Q: The target is a flavodoxin from Thermoplasmata: MKKVLVVYESIHNGNTERIANLIGECLGGDVFRVGEIDKSIIQDYDVIGFGSGIYFGKHHRSLFELIDEMDRLEKKSFIFSTRTLTPQSLSHRKLKEKLMEKGAKILGEFSCKGESRMGIFKLFGGICKGRPNSDDMRRARDFAENLKKKL

The starting design is a 67-residue minibinder: GVPENRPPDGETRADIEEDQRDSREMLRYLIRQYRESSPEERELRRELREMIRFLRRLLREEHDYLQ

A model of the two together, with the target as the first chain:
Amino acid sequence: MKKVLVVYESIHNGNTERIANLIGECLGGDVFRVGEIDKSIIQDYDVIGFGSGIYFGKHHRSLFELIDEMDRLEKKSFIFSTRTLTPQSLSHRKLKEKLMEKGAKILGEFSCKGESRMGIFKLFGGICKGRPNSDDMRRARDFAENLKKKL
Amino acid sequence: GVPENRPPDGETRADIEEDQRDSREMLRYLIRQYRESSPEERELRRELREMIRFLRRLLREEHDYLQ
């Protein structure tokens, strides 16, 4: 049986946390905010998921800081995000590169739009309003179910 | 691959082109907001300039990726 860890950061309105909890539930994994763990706990898991909101085109810095504490991370991994304007491929590029440099095998990626009122967006009452919606959550569940086949 | 249960979140070229269109529309909107703003609205103008700069860079990256 594969032990799954889902690590996330969610600092605005809980959008990424909702996705992390859903994926963790589907995979029977443990779910932690990045600030609740350190590199030593990661060694106890076979599969590690990493997720956050996207800020100026990349994941939150706390994920990079955690990964930088490790010399190697030779584990199966997956990446997820909530985003506004930046396409998934561009949003995930830096985190994926960092994980692969540490030896990870990326099993899959998930991304959906997430409502944001940060910065300039608050002047418009937010962007991506109502996202993640029920279809986004269904897509996240489908992603996790498909991951089960790759564990 | 395995054809069963296609990845629900595979990103296609069409998905990226849609994001590109959204970025262009947002950029045009923000440039208009900047032109219509008062020079005395310093914080608004600073935030608009920062996002406009980011969107211009994003559009270049999207263009390069789609080549």
């Amino acid at each position: 049986m594969k032990k799954v860890l889902v690590v996330y950061e969610s600092i605005h309105n809980g959008n990424t946390e909702r996705i992390a909890n859903l994926i963790g539930e589907c995979l029977g994994g443990d779910v932690f905010r990045v600030g609740e763990i350190d590199k030593s706990i990661i060694q106890d898991y076979d599969v590690i998921g990493f997720g956050s909101g996207i800020y100026f085109g990349k994941h939150h810095r706390s994920l990079f800081e955690l990964i930088d504490e490790m010399d190697r991370l030779e584990k199966k991994s997956f990446i997820f995000s909530t985003r506004t304007l930046t396409p998934q491929s561009l949003s995930h590029r830096k985190l994926k590169e960092k994980l692969m440099e540490k030896g990870a095998k990326i099993l899959g990626e998930f991304s959906c739009k997430g409502e944001s009122r940060m910065g300039i967006f608050k002047l418009f009452g937010g962007i991506c309003k109502g996202r993640p919606n029920s279809d986004d959550m269904r897509r996240a569940r489908d992603f996790a179910e498909n991951l089960k086949k790759k564990l | 691959g395995v054809p069963e249960n296609r990845p629900p979140d595979g990103e296609t070229r069409a998905d990226i082109e849609e994001d590109q269109r959204d970025s262009r529309e947002m950029l045009r909107y923000l440039i208009r907001q900047y032109r219509e703003s008062s020079p005395e609205e310093r914080e608004l103008r600073r935030e608009l300039r920062e996002m406009i700069r980011f969107l211009r860079r994003l559009l270049r990256e999207e263009h390069d990726y789609l080549q």

How does it sit?

A: Every structure and outcome here is predicted, not measured. The binder uses a loop and two helices. Its Glu11, Ile16, Asp19, Leu58, Glu62 and Tyr65 gather around the target's Leu85 to Leu90 stretch. Binder Tyr29, Leu30, Leu48 and Met51 cover a hydrophobic patch of target Ile120, Phe121 and Phe124. Binder Phe54 meets target Phe56, and binder Pro8 rests on target Asp142 and Phe143.

Q: Each trial compares a binder mutation with the incumbent, the best design so far. Would E62D be expected to raise or lower binding?

A: Lower it sharply, most likely. Glu62, in the second helix, lies against target Pro87, and the aspartate variant has no reliable pose. The charge is the same, so the shorter side chain may cover the proline too poorly.

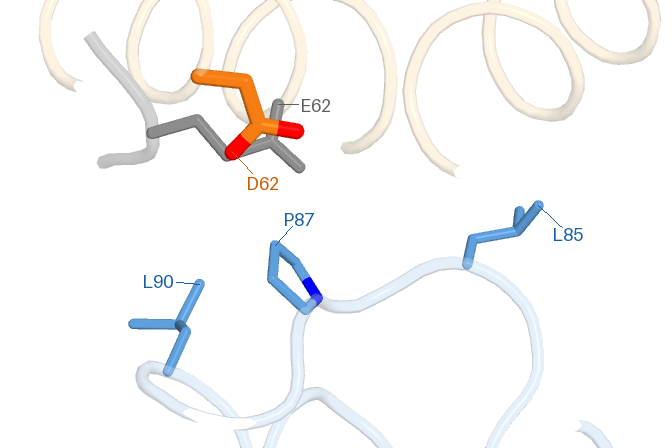
E62D, with the old side chain gray, the new one orange, and target Leu85, Pro87 and Leu90 blue. Dashes in these pictures mark polar contacts in a single prediction; only those that persist from model to model count as bonds in the text.

Q: Is F54V bad news for binding?

A: Yes, predicted binding suffers badly. Phe54, in the second helix, contacts target Phe56, and with valine no convincing complex emerges. Valine is probably too small to replace that aromatic contact.

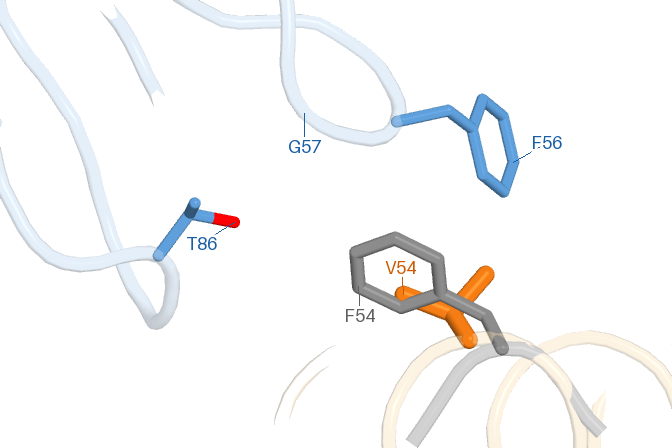
F54V laid onto the incumbent's pose, with target Phe56, Gly57 and Thr86.

Q: Does E62R disrupt association with the target?

A: Yes, modelled association weakens. The glutamate's contact with target Pro87 gives way to an uncertain placement of the whole binder. A long, positive side chain may suit that nonpolar ring poorly.

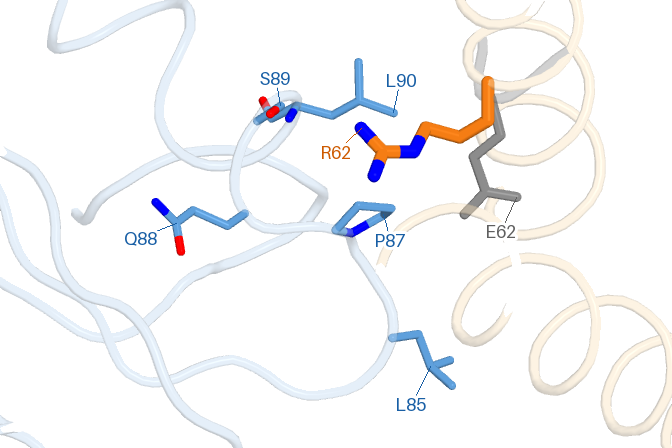
E62R laid onto the incumbent's pose, with target Leu85, Pro87, Gln88, Ser89 and Leu90.

Q: Quick check on E11N: gain, loss, or wash?

A: A predicted loss. From the binder's loop, Glu11 touches target Pro87 and Gln88, and hydrogen-bonds to Ser89 and the backbone of Gln88 and Ser89. The variant finds no settled pose, perhaps because the shorter, neutral asparagine cannot sustain those bonds.

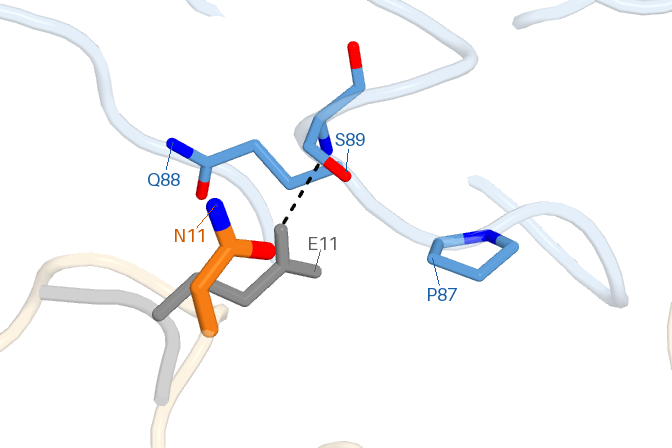
E11N beside target Pro87, Gln88 and Ser89.

Q: Is the D9L variant predicted to be the better binder?

A: No, far worse. Asp9, in the binder's loop, has no consistent target contact, yet the leucine variant cannot be placed reliably. The contacts don't explain this.

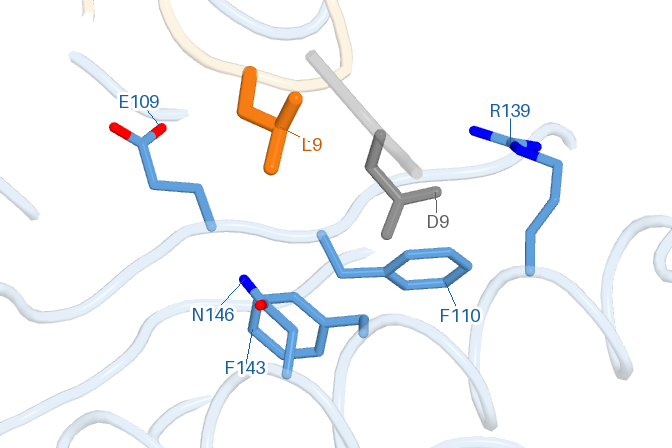
D9L laid onto the incumbent's pose, with target Glu109, Arg139 and Phe143.

Q: Should L58Y raise or lower binding relative to the incumbent?

A: Lower it greatly, by prediction. Leu58, in the second helix, nestles against target Leu85 and Thr86. Tyrosine leaves the pose in doubt, possibly because its ring crowds that loop.

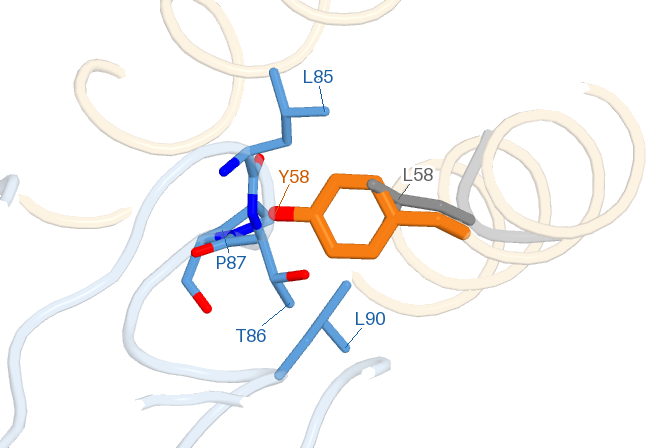
L58Y laid onto the incumbent's pose, with target Leu85, Thr86, Pro87 and Leu90.

Q: Does S23A spell trouble for binding?

A: Yes, computed binding suffers. Ser23, in the first helix, only grazes target Leu85, but the alanine variant has no dependable pose. The hydroxyl may matter, though so faint a contact doesn't show how.

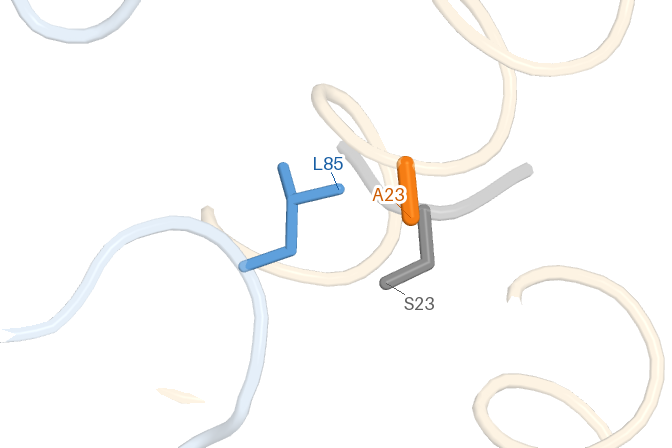
S23A beside target Leu85.

Q: Does D9I disrupt association?

A: Yes, it is predicted to. Isoleucine replaces an aspartate with no regular target partner, and the binder's placement becomes uncertain. As with leucine, the binder's loop may tolerate hydrophobic bulk poorly.

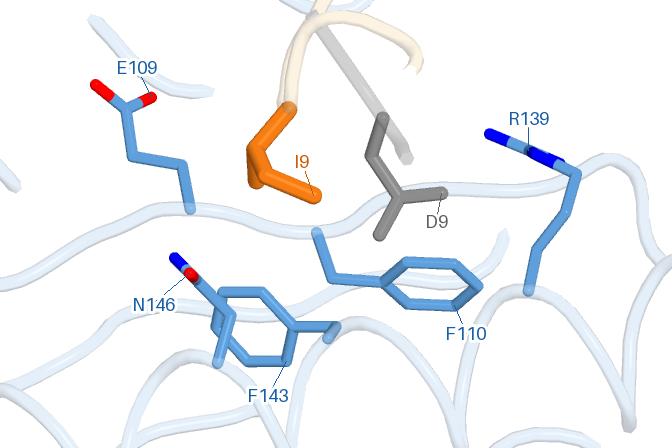
D9I with target Glu109, Arg139 and Phe143.

Q: And E50R: gain, loss, or wash?

A: A large predicted gain. Glu50, in the second helix, makes no lasting target contact, whereas Arg50 lies against target Phe56. Binder Met26 also picks up target Phe124. An aromatic face attracts positive groups, which may explain the preference for arginine. E50R is carried forward.

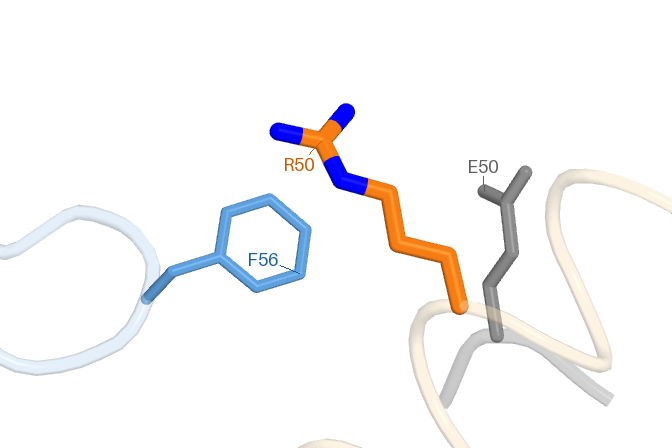
E50R beside target Phe56.

Q: Is I16V predicted to bind better than this new incumbent?

A: Yes, predicted better. Both side chains reach target Pro87 from the first helix, and binder Met26 gains contact with target Leu85. The smaller valine may let the helix settle more snugly. I16V joins E50R in the incumbent.

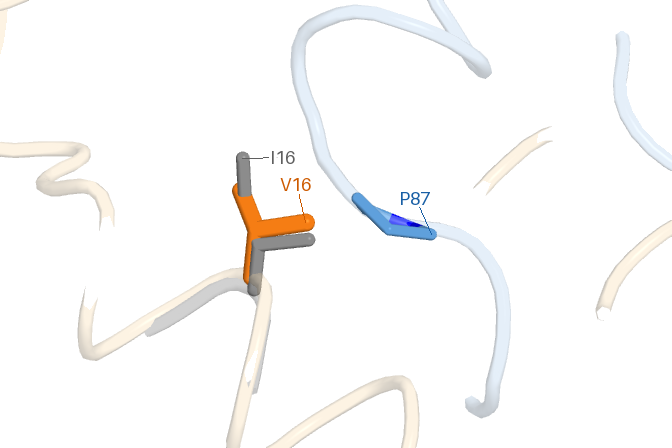
I16V beside target Pro87.

Q: Would L58V be expected to raise or lower binding?

A: Lower it steeply, most likely. Valine keeps target Thr86 but loses Leu85, and binder Tyr65 loses its packing against target Ser89. New contacts from binder Ser23, Leu30 and Phe54 don't compensate. Since tyrosine also fares badly, the site seems to need leucine's size and shape.

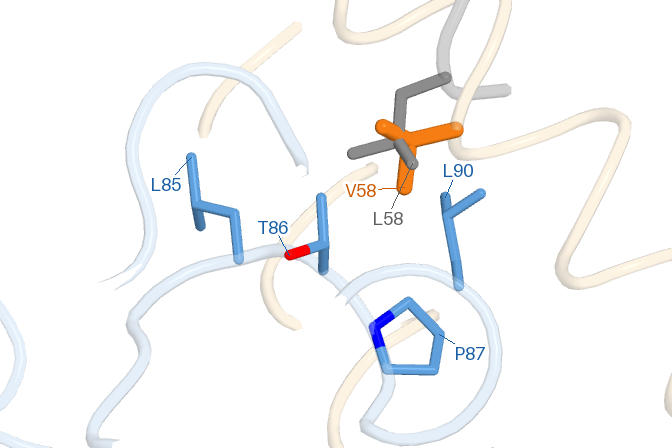
L58V with target Leu85, Thr86, Pro87 and Leu90.

Q: Is D19W bad news for binding?

A: Yes, predicted binding suffers severely. Asp19, in the first helix, forms salt bridges with target Arg83 and Lys113 and touches Pro87. Tryptophan yields no credible pose, probably because it removes the complementary charge while adding bulk.

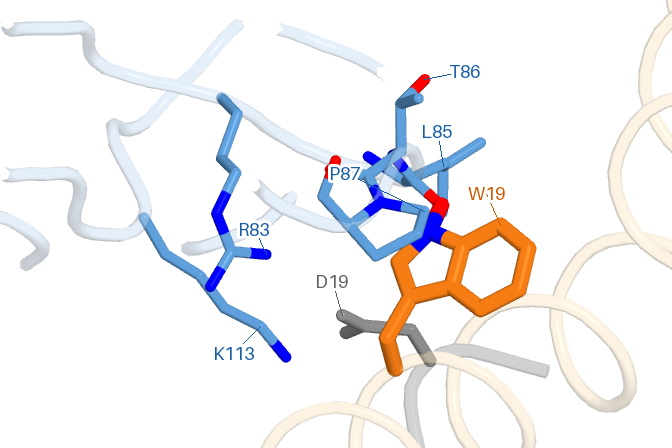
D19W with target Arg83, Pro87 and Lys113.

Q: Does E62I disrupt association?

A: No, modelled association improves. Isoleucine keeps the contact with target Pro87, and binder Ser23 gains a hydrogen bond to the backbone of target Leu85. A nonpolar side chain plausibly suits the proline better than glutamate, aspartate or arginine does. E62I enters the incumbent.

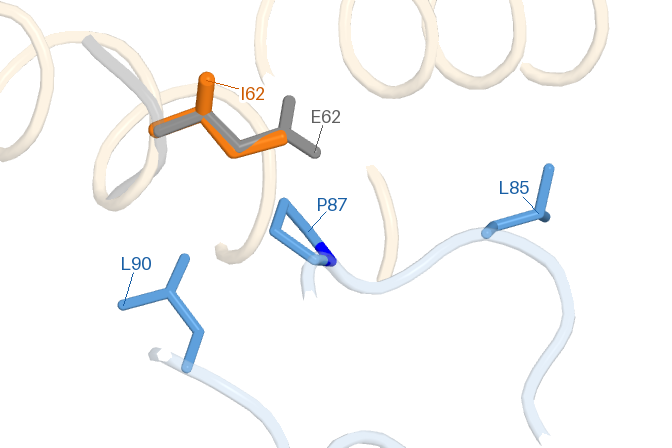
E62I with target Leu85, Pro87 and Leu90.

Q: Quick check on Q33A: gain, loss, or wash?

A: A predicted wash. Neither side chain holds a target contact from this first-helix position, so there seems little to lose. Gln33 stays.

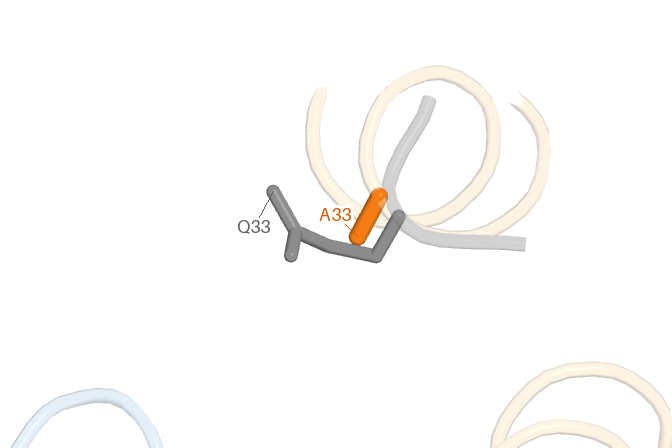
Q33A, with no target residue close enough to draw.

Q: Is the L30V variant predicted to be the better binder?

A: No, comparable. In the incumbent, Leu30 only brushes target Ile120, and valine does likewise. Binder Ser23 loses its hydrogen bond to target Leu85 at no evident cost. Leu30 stays.

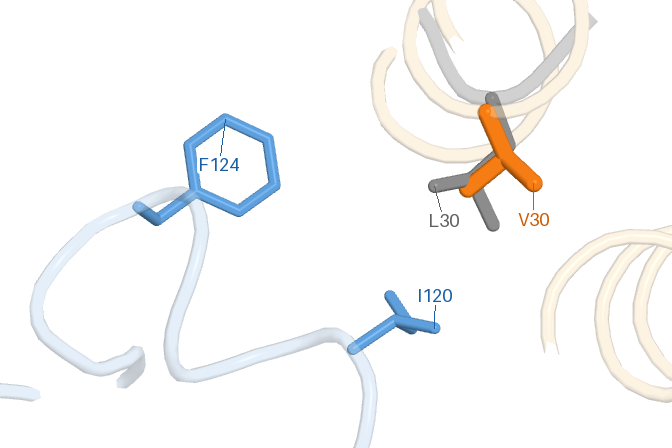
L30V with target Ile120 and Phe124.

Q: Would L48M be expected to raise or lower binding?

A: Neither; it would likely leave binding about the same. Leu48, in the second helix, sits against target Ile120, which methionine merely skims. Close packing here may be dispensable. The incumbent stands.

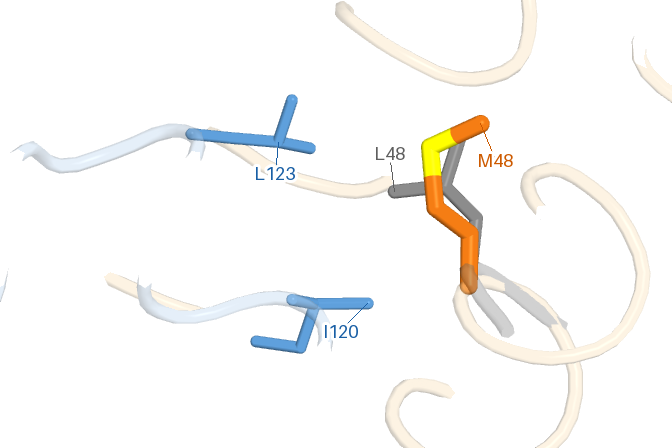
L48M with target Ile120 and Leu123.

Q: Does D9G spell trouble for binding?

A: No, the prediction is neutral. In the incumbent, Asp9 touches target Phe143 and hydrogen-bonds through its own backbone to target Gln88. Glycine keeps only the bond, which needs no side chain. Binder Pro8 gains contact with target Asn146, and binder Asp22 a salt bridge with target Lys113, perhaps offsetting the loss. Asp9 stays.

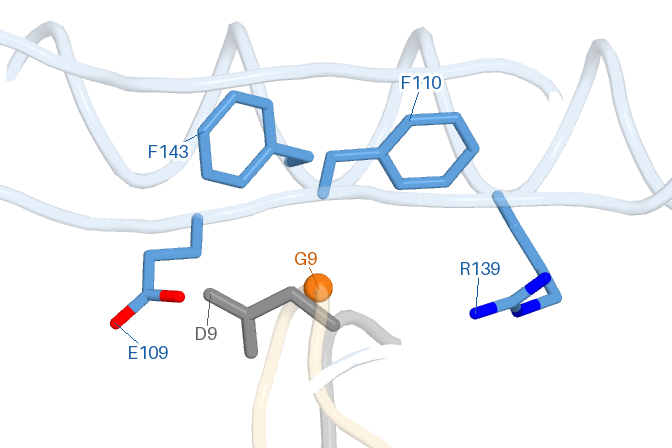
D9G with target Glu109, Phe110, Arg139 and Phe143.

Q: Which design ranks best overall?

A: The one carrying I16V, E50R and E62I, predicted to bind far better than the start, with a confidently modelled interface: GVPENRPPDGETRADVEEDQRDSREMLRYLIRQYRESSPEERELRRELRRMIRFLRRLLREIHDYLQ

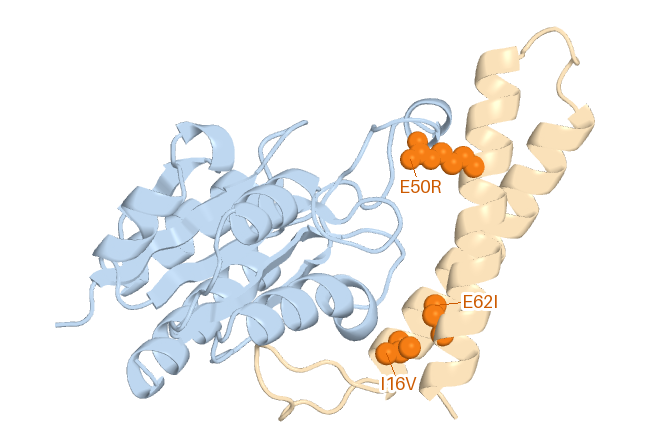
The final complex, with the target pale blue, the binder pale orange, and the side chains changed by I16V, E50R and E62I as orange spheres.

Q: What does this target want from a binder?

A: The predictions favor well-fitted nonpolar side chains around the target's Leu85 to Pro87 loop: binder Val16, Leu58 and Ile62. At target Phe56 they favor the binder's aromatic Phe54 and positive Arg50. They also favor acids with specific partners: binder Asp19 for target Arg83 and Lys113, and binder Glu11 for target Gln88 and Ser89. Binder Met26, Tyr29 and Met51 cover the hydrophobic patch, though no trial varies them.

On the binder, the predictions argue against shrinking Phe54, resizing Leu58, replacing either acid, or putting a charge at position 62. In the starting design, they also disfavor alanine at 23 and bulky hydrophobic residues at 9. In the best design, Q33A, L30V, L48M and D9G each make little predicted difference.